# Reading a minibinder interface on a RidA family protein

The surface this binder covers combines a loop-rich stretch near the target's N-terminus with a helix and the loop that follows it. The target is a RidA family protein from the Terrabacteria group, and the 91-residue minibinder faces it with four strands and some loops. All structures and binding changes here are a computational model's predictions, not observations.

Target sequence: MNVEPIHTADDDPRWQMPYTPALKVSGGATVYVSGVTAGPVYHSHPHLLEEFADVPSDPGEQAQRAFDNLERILIASGATLEDVVQLFRFIVDIDRNQDAINRVQAKRMSTRATSTTVEVTRLASAPGLWLELTAVAAVDENR

Starting binder: GLDETAYHYILGNSLYIKARVVDRDDDYDDVYYFNLEYNFDTGKLESNVYFVDDDDDDDEYYMEEIDLDDVDDDILDLVYDIAEEVIEENR

Co-folded model of the target and the binder:
Amino acid sequence: MNVEPIHTADDDPRWQMPYTPALKVSGGATVYVSGVTAGPVYHSHPHLLEEFADVPSDPGEQAQRAFDNLERILIASGATLEDVVQLFRFIVDIDRNQDAINRVQAKRMSTRATSTTVEVTRLASAPGLWLELTAVAAVDENR
Amino acid sequence: GLDETAYHYILGNSLYIKARVVDRDDDYDDVYYFNLEYNFDTGKLESNVYFVDDDDDDDEYYMEEIDLDDVDDDILDLVYDIAEEVIEENR
């Protein structure tokens, strides 16, 4: 398996970009991870608010839990956070919450992954969630 | 202690190395992002570094460029050892 970072001639090392513009993946297996939040990965449908009652209000604590949930699912697939090639971040109130989330992410994964971040009005599982992550990982088939 | 991850790519006539170092401390975990460029024609290695501290009550943007002279020698040694290894592998 190979993961090749792709840049254009406009690349300029003066700018710290916490993501790569593109990754070209050849071979291996692809892991698609459903959205995770600070809430439980496994919960009732239709949603019951009591199952989300221990979600913290702090965006940094929510980010830690969301990355913990993502990491556990990736490990179950034979991957780690370092194998993520595409990350989507859905953030409620991005101006208030983004920097705390970014500080947590900086501790948890490298800047290699491609990344898209958007502000959303609310997240589906429960009120009081500030962040949802979904990821695609690339791994060798033997993992 | 120090945790490290790195990746690299070739673009034009340069090798670019991106390294991330996490400096775990009892009070703080600090993150350093290093950007290195090795030019195959000149043999010159240039670098810069960005710092992310663990303090989340700061109103400023979460990372800032700092002087390499402000980075502890053990972090610099780790990164430049990685860079030398990657350069040798791509000669």

Every change is made in the binder and judged against the best design so far.

## Round 1: Y7I

The binder's Tyr7, on strand 1, packs against target Pro5, Thr111 and Arg112 and hydrogen-bonds to Thr20 and Thr111. The model predicts severely impaired binding for Y7I and cannot place the variant reliably. Isoleucine offers neither a flat ring nor a hydroxyl, and either loss could matter.

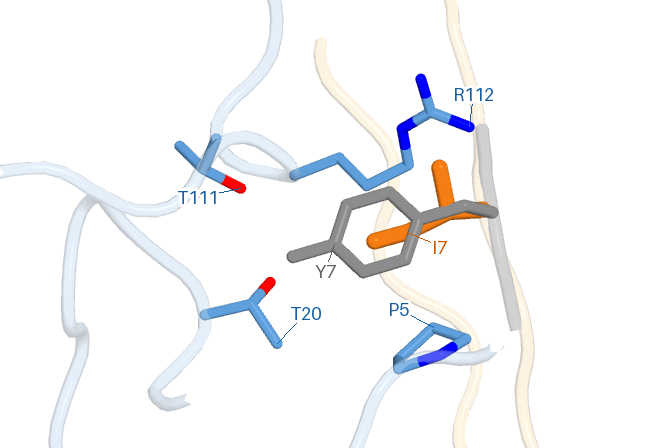
Y7I overlaid on the earlier pose near target Pro5, Thr20, Thr111 and Arg112, with the old side chain gray, the new one orange and target residues blue. These views use one predicted model apiece and draw its polar contacts as dashes; the description keeps to bonds found in a majority of the models.

## Round 2: Y50F

On strand 4, Tyr50 hydrogen-bonds to the backbone of target Arg14 and rests against Gln16. Following Y50F, predicted binding is essentially unaltered. Phenylalanine keeps the packing without the hydrogen bond, suggesting that the hydroxyl adds little. The starting design stays.

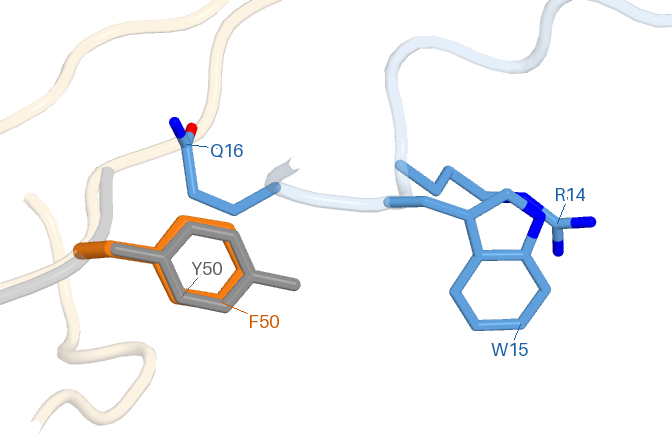
Y50F with target Arg14, Trp15 and Gln16.

## Round 3: Y9I

Tyr9, on strand 1, lies against target Pro5 and His7 and hydrogen-bonds to His7 and Asp11. Per the model, binding after Y9I moves downward, and the pose becomes uncertain. A shorter, purely hydrophobic side chain probably cannot serve those polar partners.

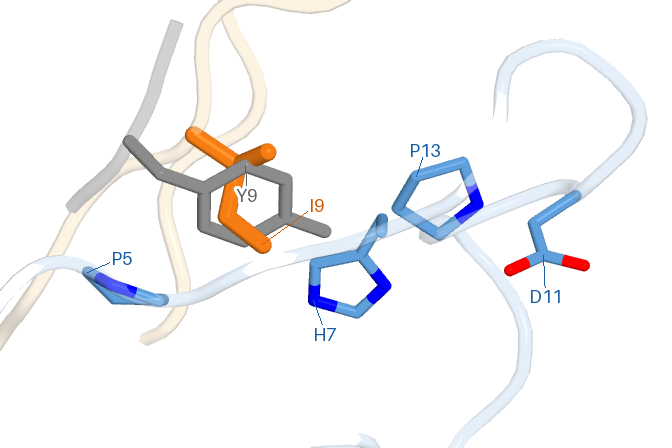
Y9I with target Pro5, His7, Asp11 and Pro13.

## Round 4: Y7N

Asparagine now replaces the tyrosine that sits among target Pro5, Thr20, Thr111 and Arg112. Predicted binding deteriorates sharply, with no dependable binding arrangement. Since polar and hydrophobic replacements both fare badly, the site probably needs tyrosine's combination of reach, ring and hydroxyl.

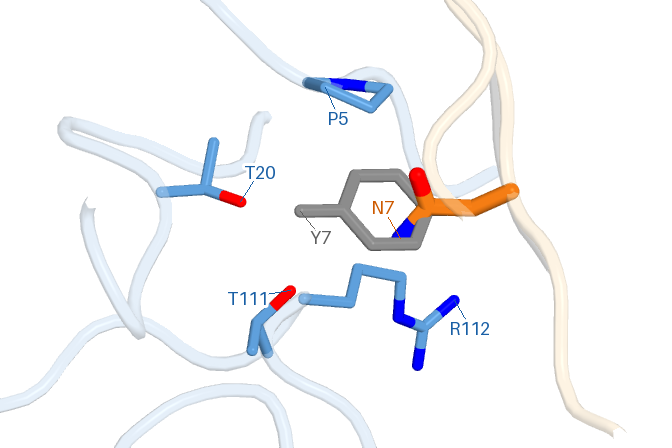
Y7N overlaid on the earlier pose near target Pro5, Thr20, Thr111 and Arg112.

## Round 5: Y9H

Histidine takes the place of Tyr9, the partner of target Pro5, His7 and Asp11. With Y9H, modelled binding gets much worse, and the binder's placement is unresolved. Histidine is aromatic and can hydrogen-bond, but like isoleucine it may be too short to span these residues.

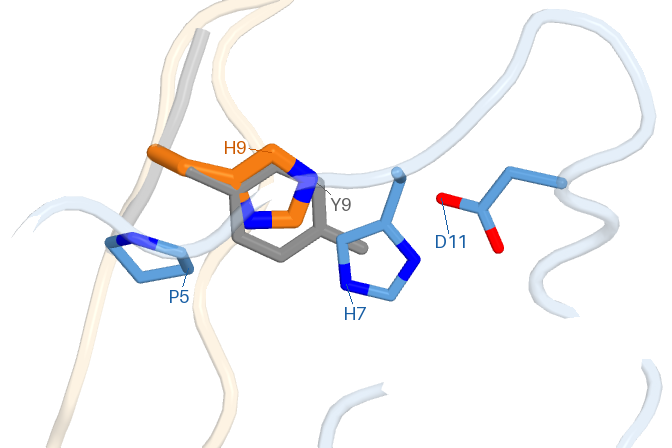
Y9H overlaid on the earlier pose near target Pro5, His7 and Asp11.

## Round 6: Y62Q

Tyr62, in a binder loop, leans on Asn102 and Arg103 of the target helix. The model predicts strongly impaired binding for Y62Q and finds no trustworthy pose. Flexible glutamine may be a poor substitute for a broad ring against those side chains.

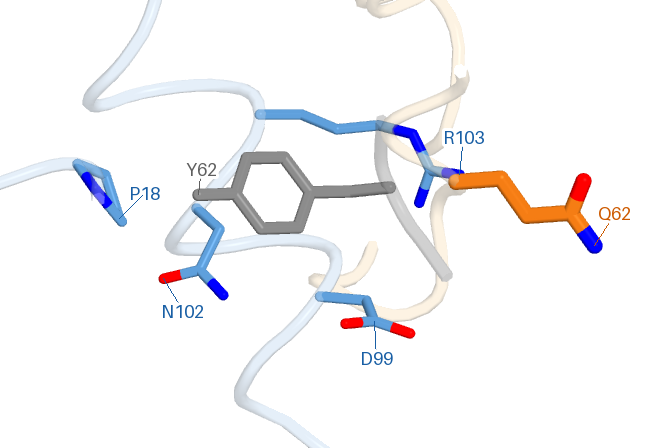
Y62Q overlaid on the earlier pose near target Pro18, Asp99, Asn102 and Arg103.

## Round 7: R20M

Arg20, on strand 2, hydrogen-bonds to the backbone of target Ala106, Lys107 and Met109 and packs against Met109 and Ser110. Following R20M, predicted binding is enhanced, and this becomes the best design so far.

Methionine packs against target Lys107, Met109 and Ser110, while binder Tyr33 gains hydrogen bonds to the backbone of Ala106 and Met109. Those bonds may compensate for arginine's, and a neutral side chain may sit more comfortably near the positive Lys107.

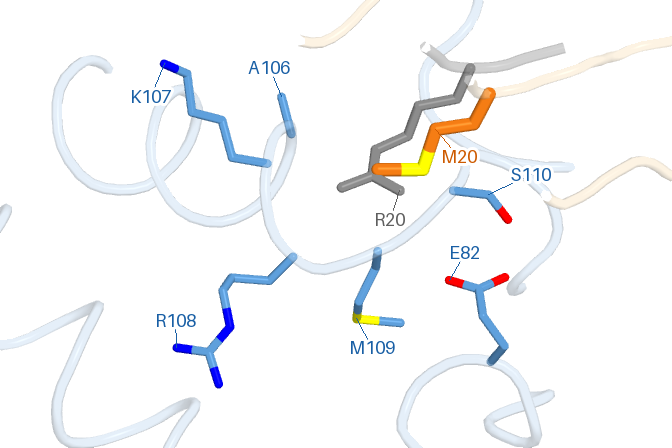
R20M with target Glu82, Ala106, Lys107, Arg108, Met109 and Ser110.

## Round 8: M20H+M63P

Met20 touches target Lys107, Met109 and Ser110, and the binder's loop residue Met63 touches target Gln16. Per the model, binding after M20H+M63P moves upward, so both changes are carried forward.

His20 hydrogen-bonds to the backbone of target Ala106 and Met109 and packs against Ser110, while binder Val22 and Arg24 pick up contacts with Lys107. Pro63 still touches Gln16. Histidine may offer hydrogen bonding without arginine's permanent charge, and proline may stiffen the loop, but their contributions cannot be separated.

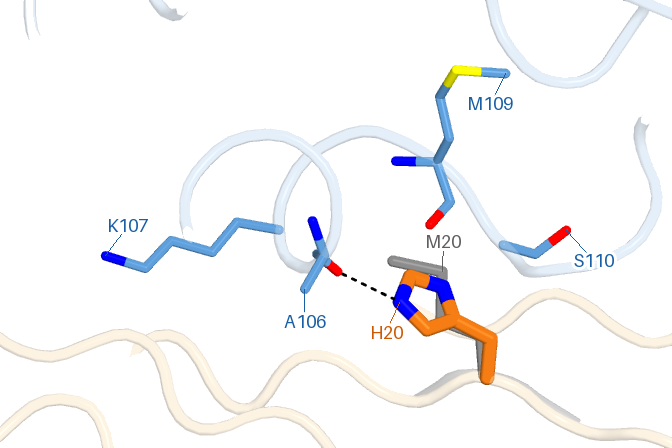
M20H with target Ala106, Lys107, Met109 and Ser110.

## Round 9: V31I

Val31, on strand 3, nestles against target Ala106 and Lys107. With V31I, predicted binding deteriorates. Isoleucine keeps both contacts, but binder Tyr7 loses contact with target Thr111, and His20 loses its bond to Met109. The extra carbon may nudge the sheet out of position.

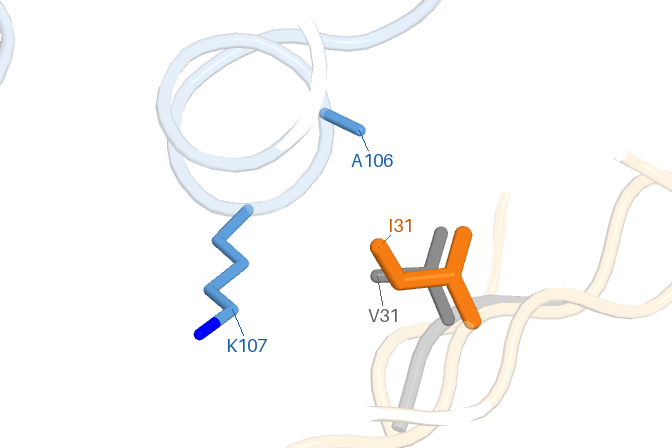
V31I with target Ala106 and Lys107.

## Round 10: Y50F

In the current design, Tyr50 packs along target Arg14, Trp15 and Gln16 and hydrogen-bonds to the Arg14 backbone. After Y50F, modelled binding stays about where it was. Phenylalanine retains only Gln16, while binder Lys18 gains a salt bridge to target Asp11 as other contacts shift. The hydroxyl again looks dispensable, though the change is not kept.

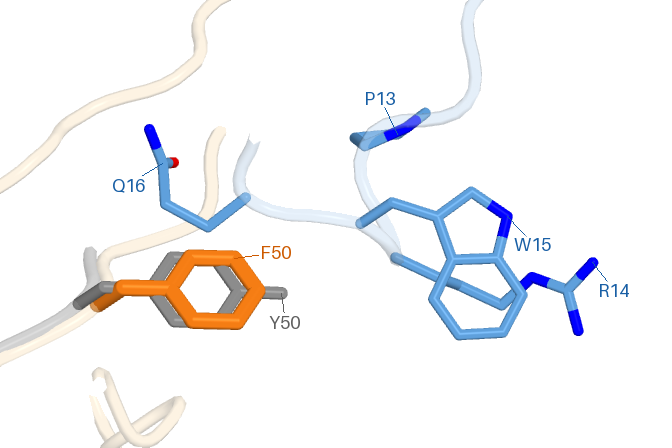
Y50F with target Pro13, Arg14, Trp15 and Gln16.

## Round 11: K18R+V22F

On strand 2, Lys18 only grazes target Pro13 and Trp15, while Val22 packs against Lys107. The model predicts greatly impaired binding for K18R+V22F. Arg18 forms a salt bridge with target Asp11, but Phe22 merely brushes Ala106, Lys107, Met109 and Ser110. The large ring may fit poorly, although either change could be responsible.

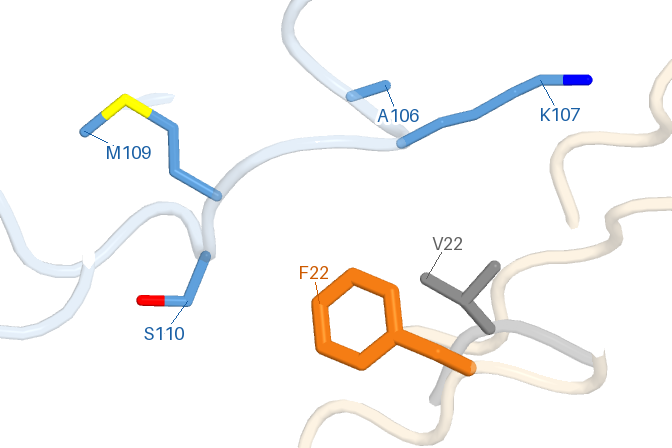
V22F with target Ala106, Lys107, Met109 and Ser110.

## Round 12: D54E

Asp54, in a binder loop, forms salt bridges with target Arg103 and Lys107. Following D54E, predicted binding is greatly reduced. Glutamate keeps the Lys107 bridge but meets Arg103 only through a backbone hydrogen bond, and binder Val-free contacts elsewhere weaken as Tyr16 and Asn35 lose target Pro13. The charge is unchanged, so the added length is the likely problem.

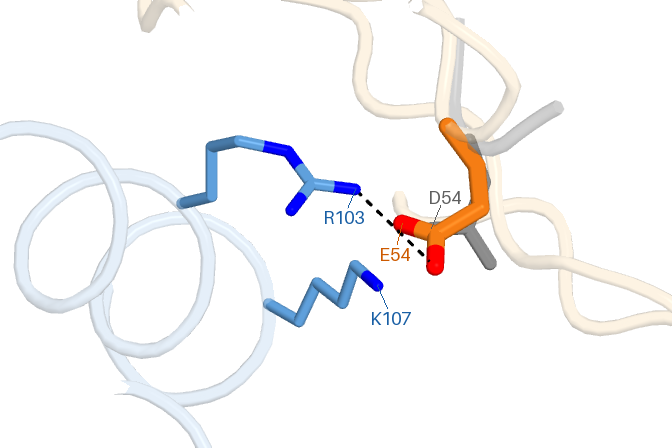
D54E with target Arg103 and Lys107.

## Round 13: R24Y+P63Q

Arg24, on strand 2, hydrogen-bonds to the backbone of target Lys107, and Pro63 rests on Gln16. Per the model, binding after R24Y+P63Q moves steeply downward. Tyr24 finds no lasting partner, whereas Gln63 keeps its packing and adds a bond to the Gln16 backbone. Losing arginine's anchor or proline's rigidity could each contribute.

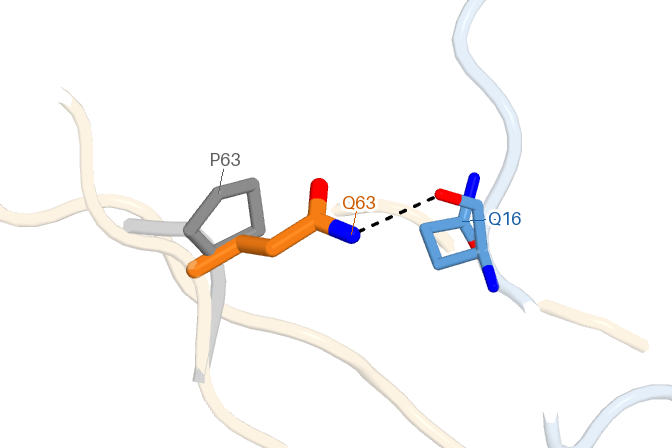
P63Q with target Gln16.

## Round 14: T5R

Thr5, on strand 1, packs against target Glu82. With T5R, predicted binding deteriorates. Arginine gains a salt bridge to Glu82 and touches Ser110, but binder Val31, Asn35 and Tyr50 each give up target contact. An exposed salt bridge may be worth too little to offset those losses.

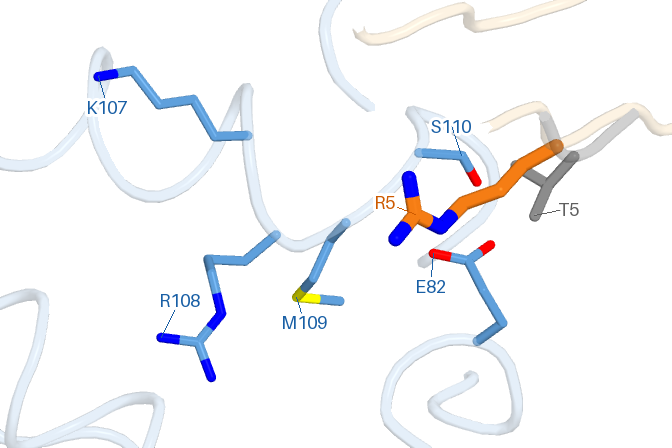
T5R with target Glu82, Lys107, Arg108, Met109 and Ser110.

## Round 15: L11F

Leu11, on strand 1, makes only glancing contact with target His7, Thr8 and Asp11. After L11F, modelled binding gets much worse. Phenylalanine packs against target Thr8 and Ala9, but binder Tyr7 loses Thr111 and Asn48 loses its bond to Arg14. The ring may prop the binder away from more valuable contacts.

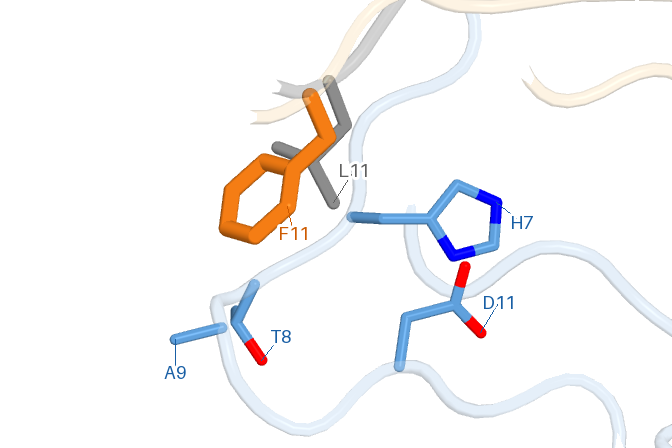
L11F with target His7, Thr8, Ala9 and Asp11.

## Round 16: Y16V

Tyr16, on strand 2, packs against target Pro13. The model predicts improved binding for Y16V, and the change is kept. Valine preserves that contact, binder Leu11 settles against target Asp11 and Pro13, and Tyr9 gains a bond to His7. Some contacts are lost, including binder Asp54's bridge to Arg103. A compact residue that favors strands may let the target loop sit closer.

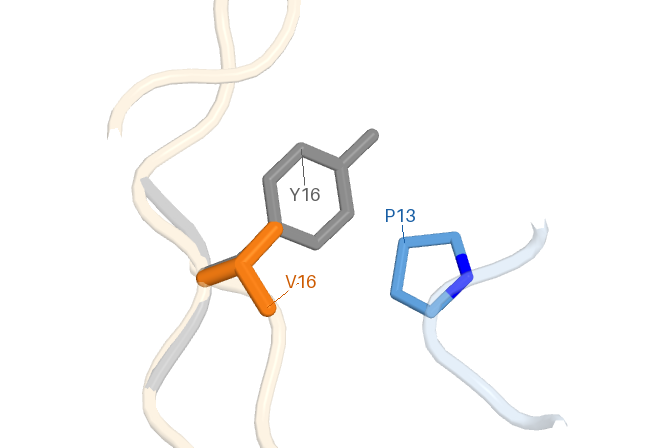
Y16V with target Pro13.

## Round 17: D56E

Asp56, in a binder loop, just skims target Arg103. Following D56E, predicted binding is about the same. Glutamate makes no persistent target contact, consistent with a peripheral position, and the change is not kept.

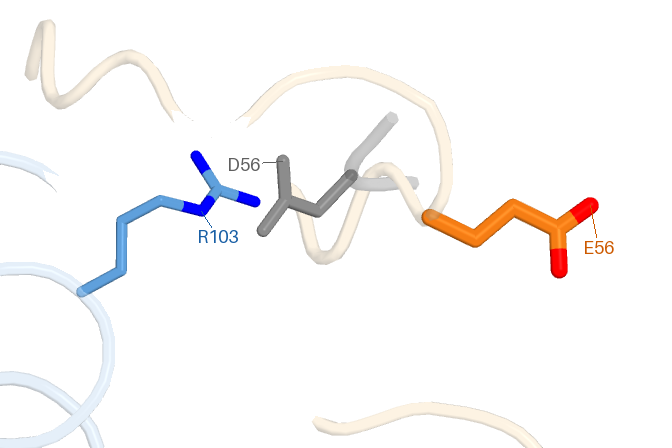
D56E with target Arg103.

## What this target wants from a binder

The best design overall comes from round 16. It carries Y16V+R20H+M63P and is predicted to bind far better than the start, with a confidently modelled interface.

Final binder: GLDETAYHYILGNSLVIKAHVVDRDDDYDDVYYFNLEYNFDTGKLESNVYFVDDDDDDDEYYPEEIDLDDVDDDILDLVYDIAEEVIEENR

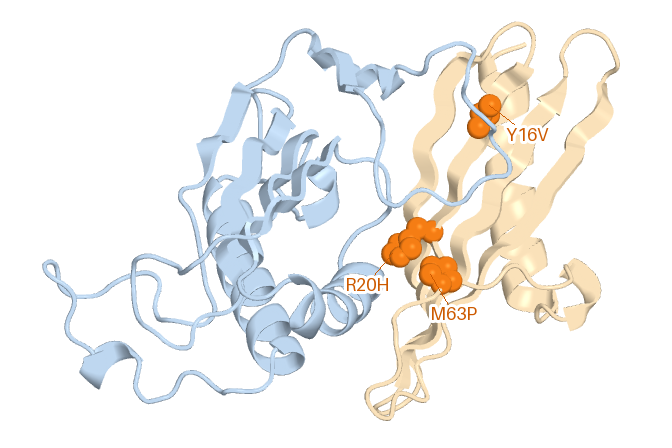
The final complex, with the target pale blue, the binder pale orange and side chains that differ from the start as orange spheres.

The predictions favor tyrosines at binder positions 7 and 9, combining packing on target Pro5 with hydrogen bonds to Thr111, His7 and Asp11. They also favor keeping Tyr62, although in the final model its neighbor Tyr61 is the one lying against the target helix. Position 50 accepts either tyrosine or phenylalanine.

Around target Lys107, the preferred binder residues are a largely neutral His20 bonding to the nearby backbone, a small Val31 and a short, acidic Asp54. Compact Val16 suits target Pro13. Val22, Arg24 and Pro63 belong to the favored combination, but none was tested alone.

The predictions argue against replacing the strand 1 tyrosines with shorter residues and against enlarging positions 5, 11, 31 or 54. On this surface, a new salt bridge or packing contact appears useful only if the rest of the binder stays well seated.